# Mutations in an antibody Fv modelled against a Caldibacillus UTRA domain-containing protein

Target, UTRA domain-containing protein from Caldibacillus (residues unprefixed): LYLGIHYGFSLVVVQEYLEQDLGLKISFAKKEFFVDETTAEDRMFLDLQDDKHIVVVKNYVYLDNANLFQYTESRHRLDKFRFVDFARRGH

Starting Fv (heavy chain H:, light chain L:, each numbered sequentially): VH: QVHLEESGGGLVKPGGSLRLSCVASGFTSRFGAQSWIRQAPGKGLEWLSYIFVRIDYESNADSMKGRFTISRDNARSSLYLQVHSLRVEDTAVYYCARQGNIHNPFNLELDHWGQGTLVTVSS VL: QSALTQPPSASGTPGQRVTISCSGSSSNIGGRGVHWYQQLPGTAPKLLIYSNSNRPSGVPDRFSGSRSGTSASLAISGLRSEDEADYYCAALDVGTNRGVFGTGTKVTVL

Here is the predicted structure of the unmutated complex.
């Protein structure tokens, strides 16, 4: 399991040696977005001024045995976050 | 000053319920993993569960299925274990333990332990 | 769930070297490291060795650990009367994502 917190950017880390040594495969990922209250650590790493909230993006990567393989978290200023998704209909 | 303290143990009849509490203080890690472990009298250690402090992810032993529920109070740094439908074989000292400093990859090294709370299930 | 296999007891005289084995599988002992806990009589367990061979601050260097394949070993050199305790190995099983303890070894100082 890899655990990471990032400020102003997102990072996904793949640990290929576990797949080679144990025959484990990455199966699926979950990504969560929400607004949360700032912490003192957020103020240390982000220029928040008077903002009391930030955007949190949590990324979970699971193996085919359902074990959590990677958790990463990125924290963003409200005015610096944008999410765009292009979904293709049905085929 | 890292400290873990369990509470909520006691004498209960079979079929009863208890809520065990673990209060953690002095931990500054961004990620911690808190565990429940039990030890029946004269027996070895049995791992029951862990939960990551920062995220809603838990892993539970088969012995917990259907009878034990974990919850937490983030504001108080508290972890709870609700035990239902208690049986005589659930008699044990229940320990709270924590991996305070998580290395990558995660390995469940429990570097802090409470002193335990005794649960006695007897008719 | 299976416990890791340890001998039920081990003994020695003061100054001797005692070793304790711990046997498991590629998914637990062979996975992400083996930890050892000391439990003195009437007390909570204490982390003694982590990730196969590392000593936390305050643990004497006469305690050492190693791992080979699906087996691990704890050695106590210069055995002392205060080492009389129960010793447990433990690991995370990467196949199940669950913790597992060994069956425990009572060390007696003769």

All structures and binding effects are predictions from computer-generated interfaces, not measurements.

Round 1. L:S26A/L:G99L is predicted to impair binding relative to the starting Fv, the initial reference. In CDR-L1, L:S26 only grazes target L22, and L:G99 in CDR-L3 has no persistent contact. The variant cannot be placed reliably on the target, and the old contacts do not explain the decline.

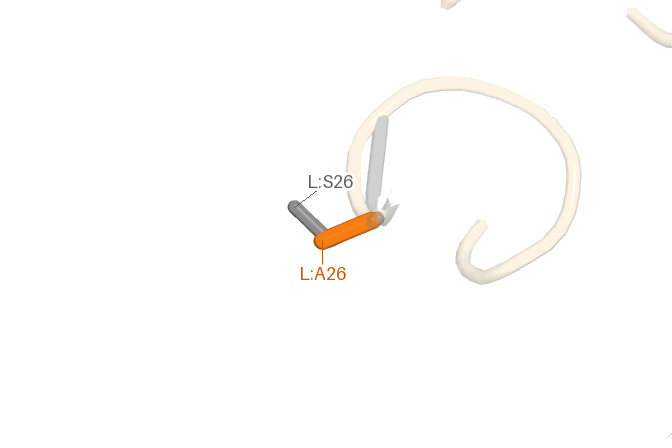
L:S26A overlaid on the reference pose, with no target residue near enough to draw; close-ups show old side chains in gray, new ones in orange and target residues in blue. In every panel, a dashed line is a polar contact in that particular model; a bond that most other predictions lack is treated as absent in the text.

Round 2. H:F31Y/H:N104P is disfavored by the calculation, and its binding mode is uncertain. In the reference, H:F31 of CDR-H1 rests on target strand residues G4 and I5, while H:N104 of CDR-H3 brushes L3. An added hydroxyl may suit that nonpolar patch poorly, or proline may distort CDR-H3.

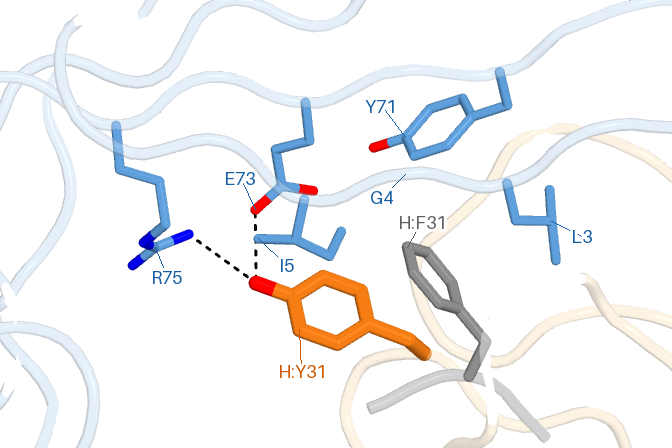
H:F31Y with target L3, G4, I5, Y71, E73 and R75.

Round 3. With L:G95S/L:N97G, the modelled interface deteriorates. In the reference CDR-L3, the L:G95 backbone hydrogen-bonds to target N67, and L:N97 lightly touches N67 and L68. No dependable pose emerges, but removing one glycine and adding another could reshape the loop.

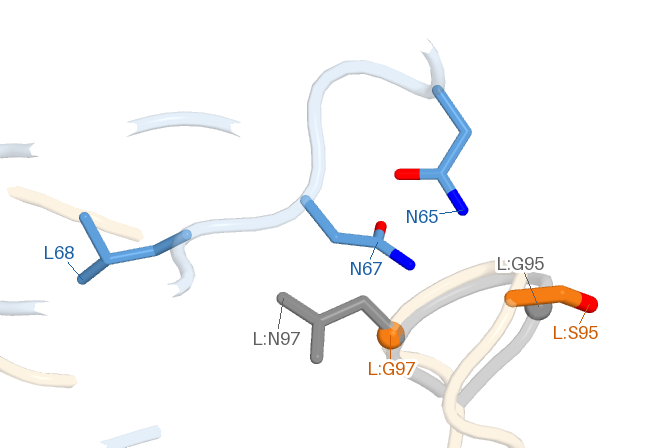
L:G95S/L:N97G overlaid on the reference pose, near target N65, N67 and L68.

Round 4. H:N104Y alone is predicted to impair binding. The asparagine lies at the edge of contact with target L3, and the larger aromatic side chain may not fit there. This is tentative, because the variant's placement is unresolved.

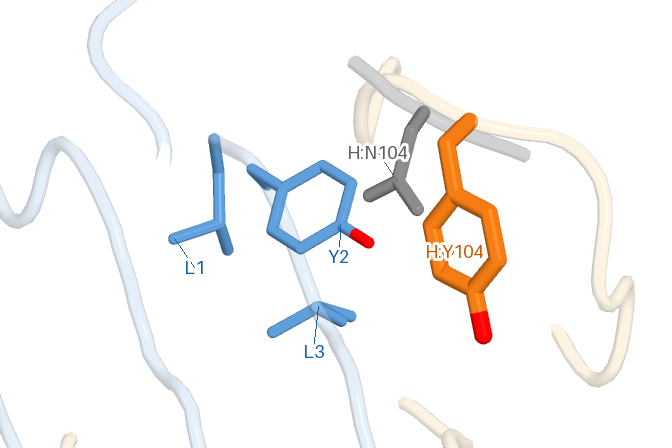
H:N104Y overlaid on the reference pose, beside target L1, Y2 and L3.

Round 5. H:F52I is favored by the calculation and becomes the reference. Both side chains pack from CDR-H2 against target L3, so the compact, branched isoleucine may fit the leucine better than a ring does. Packing of H:R54 on E73 and of H:I55 on Y60 is lost, so additional contact at this spot does not explain the gain.

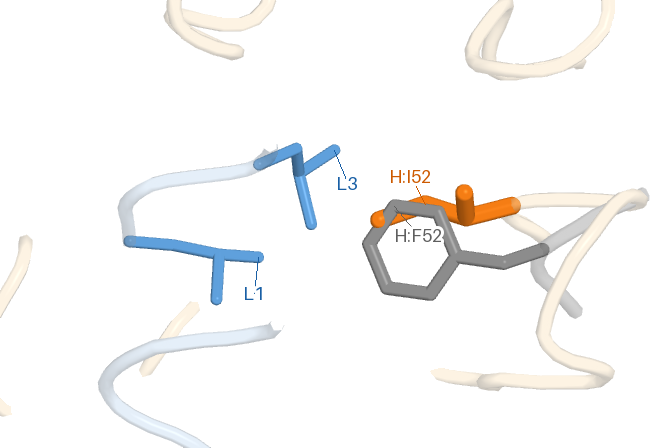
H:F52I with target L1 and L3.

Round 6. H:H103D/L:N97Y is predicted to impair binding severely. H:H103 in CDR-H3 has no lasting contact, whereas L:N97 now hydrogen-bonds to the backbone of target L68. Tyrosine may be too large to reproduce that bond, although the variant has no trustworthy pose and the new aspartate could also be responsible.

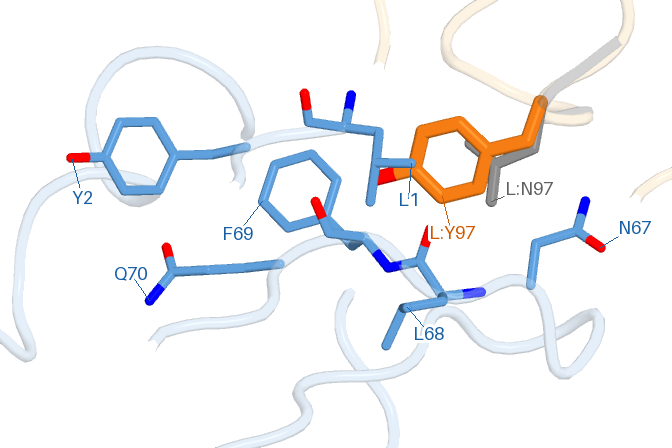
L:N97Y overlaid on the reference pose, near target L1, Y2 and N67 to Q70.

Round 7. The calculation strongly disfavors H:R30K/L:N97D and leaves its pose in doubt. In the reference, H:R30 of CDR-H1 forms a salt bridge with target helix residue E41. Lysine keeps the charge but has less reach. Aspartate keeps the size of L:N97 but lacks its amide donor, a possible requirement for bonding to the L68 backbone. Either change could account for the loss.

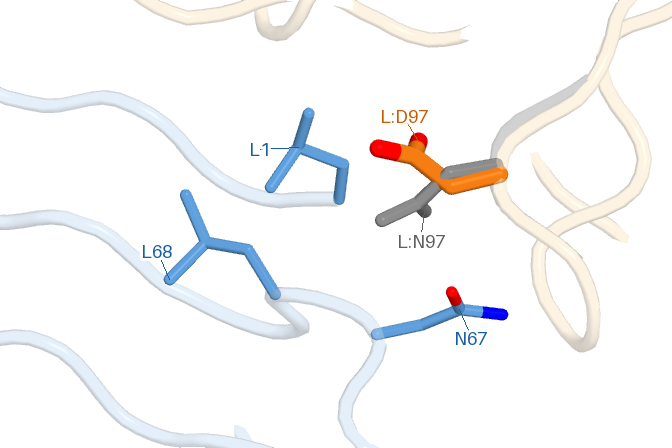
L:N97D overlaid on the reference pose, near target L1, N67 and L68.

Round 8. H:F106I/L:G95H leaves predicted binding essentially unchanged, and the reference stands. Isoleucine in CDR-H3 preserves packing on target L1 and L3 and adds a backbone-to-backbone hydrogen bond with L1. Histidine keeps the backbone bonds that L:G95 now makes to N65 and N67, and also packs on L24. The extra contacts bring no net benefit.

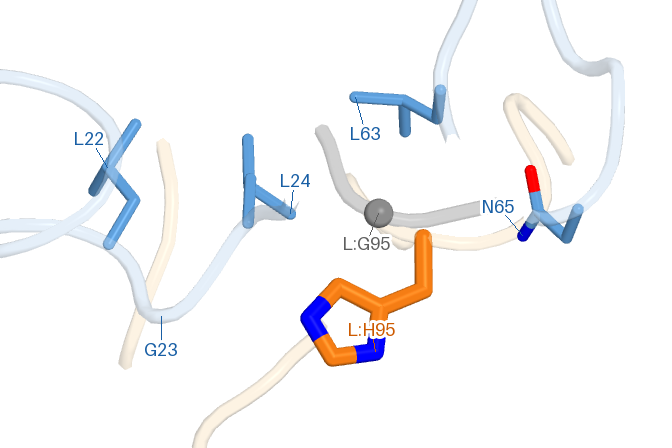
L:G95H with target L22, G23, L24, L63 and N65.

Round 9. With L:S26A/L:G95R, the modelled interface improves, and both mutations are carried forward. Alanine grazes target L22 just as serine does. Arginine retains the backbone bonds to N65 and N67 and lays its long side chain against L24, while L:R32 gains a hydrogen bond to Q15. The contacts point toward L:G95R, but it is not tested alone.

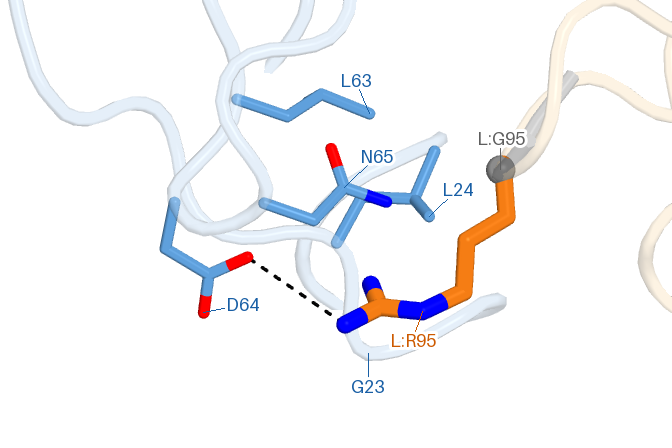
L:G95R with target G23, L24, L63, D64 and N65.

Round 10. L:V34A/L:R98Q is predicted to improve binding, giving a new reference. Neither position, in CDR-L1 and CDR-L3 respectively, contacts the target consistently before or after. Elsewhere, the L:G30 backbone gains a hydrogen bond to target Y17, and H:I102 loses its packing on L3. The effect is probably indirect, perhaps through loop positioning.

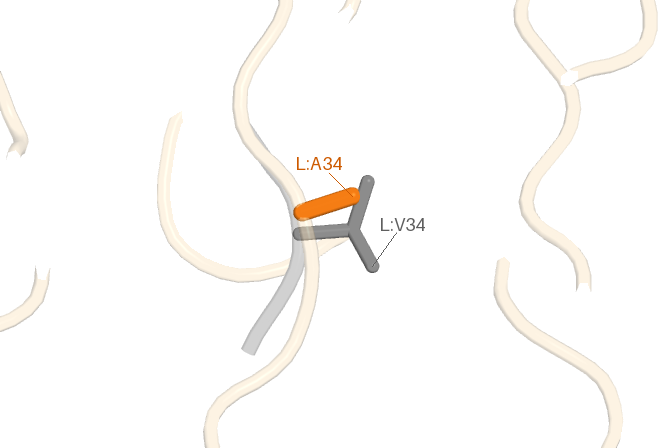
L:V34A, with no target residue near enough to draw.

Round 11. The modelled interface deteriorates sharply with H:Y57W/L:R95S. Tryptophan in CDR-H2 covers target L1 and L68, as tyrosine does. Serine keeps the backbone bonds to N65 and N67 but loses arginine's packing on L24 and its hydrogen bond to the L22 backbone. The L:G30 bond to Y17 also disappears, although H:I102 regains L3. These losses suggest that side-chain reach matters at L:95, though tryptophan may share the blame.

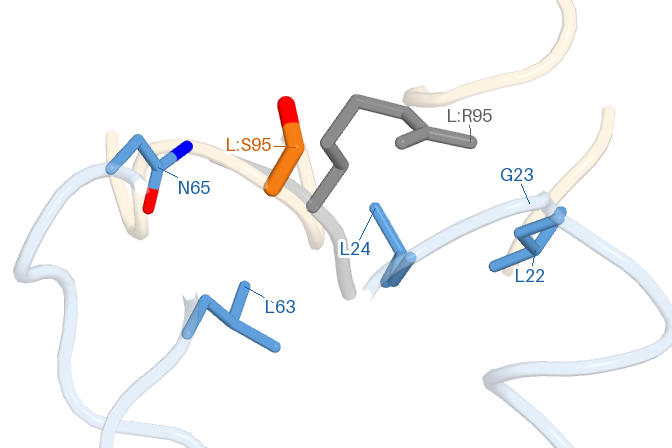
L:R95S with target L22, G23, L24, L63 and N65.

Round 12. L:R32Q is neutral in the calculation and is not adopted. This CDR-L1 position trades a hydrogen bond to target Q15 for one to the L1 backbone, and L:G30 loses its bond to Y17. Positive charge appears dispensable here.

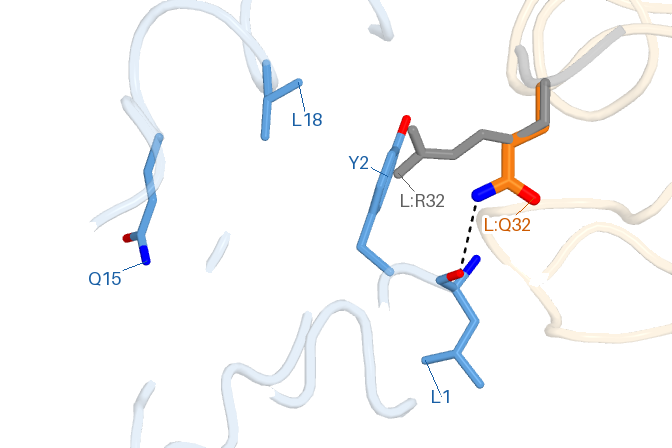
L:R32Q with target L1, Y2, Q15 and L18.

Round 13. H:I55L/H:N104R is heavily disfavored, with no reliable pose. In the reference, H:I55 of CDR-H2 packs on target Y71, and H:N104 skims Y2 and L3. As with tyrosine in round 4, a large side chain at H:104 may crowd the strand, but the altered branching at H:55 could contribute.

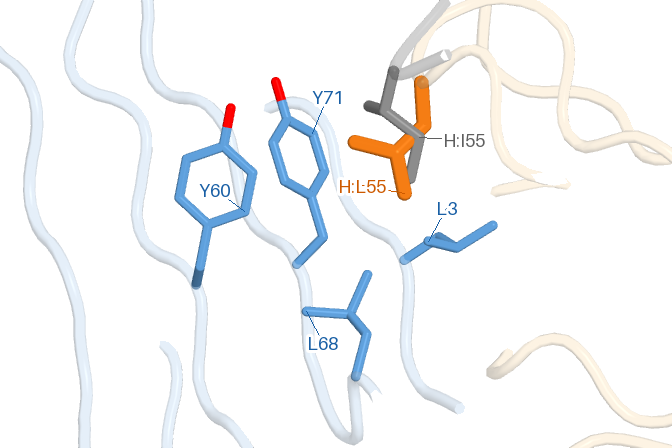
H:I55L with target L3, Y60, L68 and Y71.

Round 14. H:E58I/L:R32Y is predicted to improve binding and replaces the reference. H:58 in CDR-H2 has no stable contact as either residue. At L:32, tyrosine exchanges the hydrogen bond to target Q15 for one to the L1 backbone and packs on helix residue L18. Since glutamine bonds to that backbone without benefit, the added packing may matter, as may removing the charge at H:58.

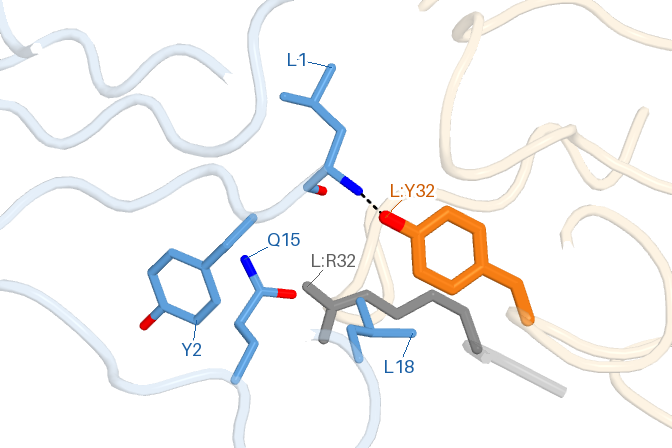
L:R32Y with target L1, Y2, Q15 and L18.

Round 15. H:I55P/H:F106W is disfavored by the calculation, so the reference is retained. Proline keeps the contact with target Y71 and adds L3, and H:Y57 gains packing on L1. Tryptophan still covers L1 and L3 but lacks the backbone bond that H:F106 now makes with L1, and H:F31 loses contact with Y71. The larger ring or the rigid proline may shift the heavy-chain loops.

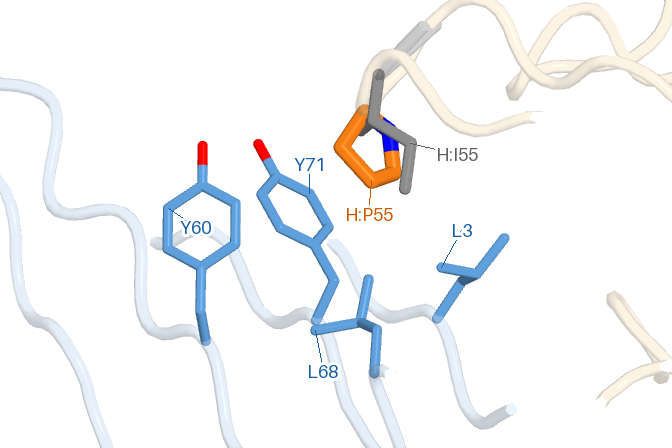
H:I55P with target L3, Y60, L68 and Y71.

The best design is that of round 14, carrying H:F52I/H:E58I and L:S26A/L:R32Y/L:V34A/L:G95R/L:R98Q. It is predicted to bind far better than the starting Fv, with moderate confidence in the modelled interface.

Final Fv: VH: QVHLEESGGGLVKPGGSLRLSCVASGFTSRFGAQSWIRQAPGKGLEWLSYIIVRIDYISNADSMKGRFTISRDNARSSLYLQVHSLRVEDTAVYYCARQGNIHNPFNLELDHWGQGTLVTVSS VL: QSALTQPPSASGTPGQRVTISCSGSASNIGGYGAHWYQQLPGTAPKLLIYSNSNRPSGVPDRFSGSRSGTSASLAISGLRSEDEADYYCAALDVRTNQGVFGTGTKVTVL

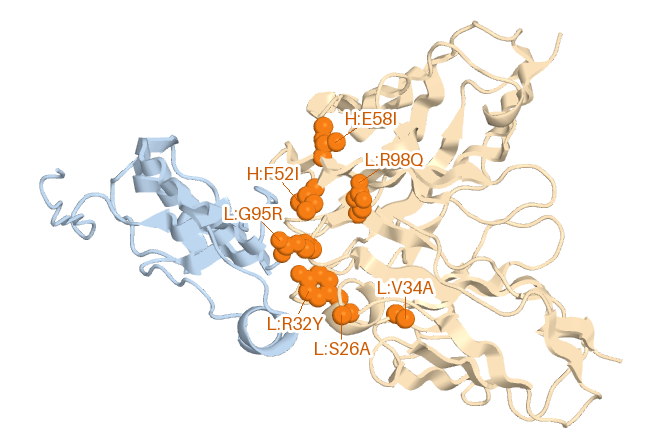
The final complex, with the target in pale blue, the Fv in pale orange and side chains that differ from the start as orange spheres.

The predictions favor hydrophobic coverage of target L1, L3, G4 and I5, supplied by H:F31, H:I52, H:I102 and H:F106, with H:I55 on Y71 and H:Y57 on L68. Only isoleucine at H:52 is favored as an isolated mutation. Arginines at H:30 and H:54 pair with E41 and E73, although H:R54 also lies near the like-charged R75. Short amides at H:104 and L:97 hydrogen-bond to the target backbone at L3 and L68.

In the light chain, the calculations favor designs with side chains that combine packing and polar contact. L:Y32 covers L18 and bonds to the L1 backbone. L:R95 joins L:V94 on L24, forms a salt bridge with D64 and bonds through its backbone to N65 and N67.

The predictions argue against bulk at H:104. Every variant replacing L:N97, H:I55, H:R30 or H:F31 is also disfavored, as are those with serine at L:95 or tryptophan at H:57 or H:106. These changes occur only in pairs, so their individual costs remain uncertain.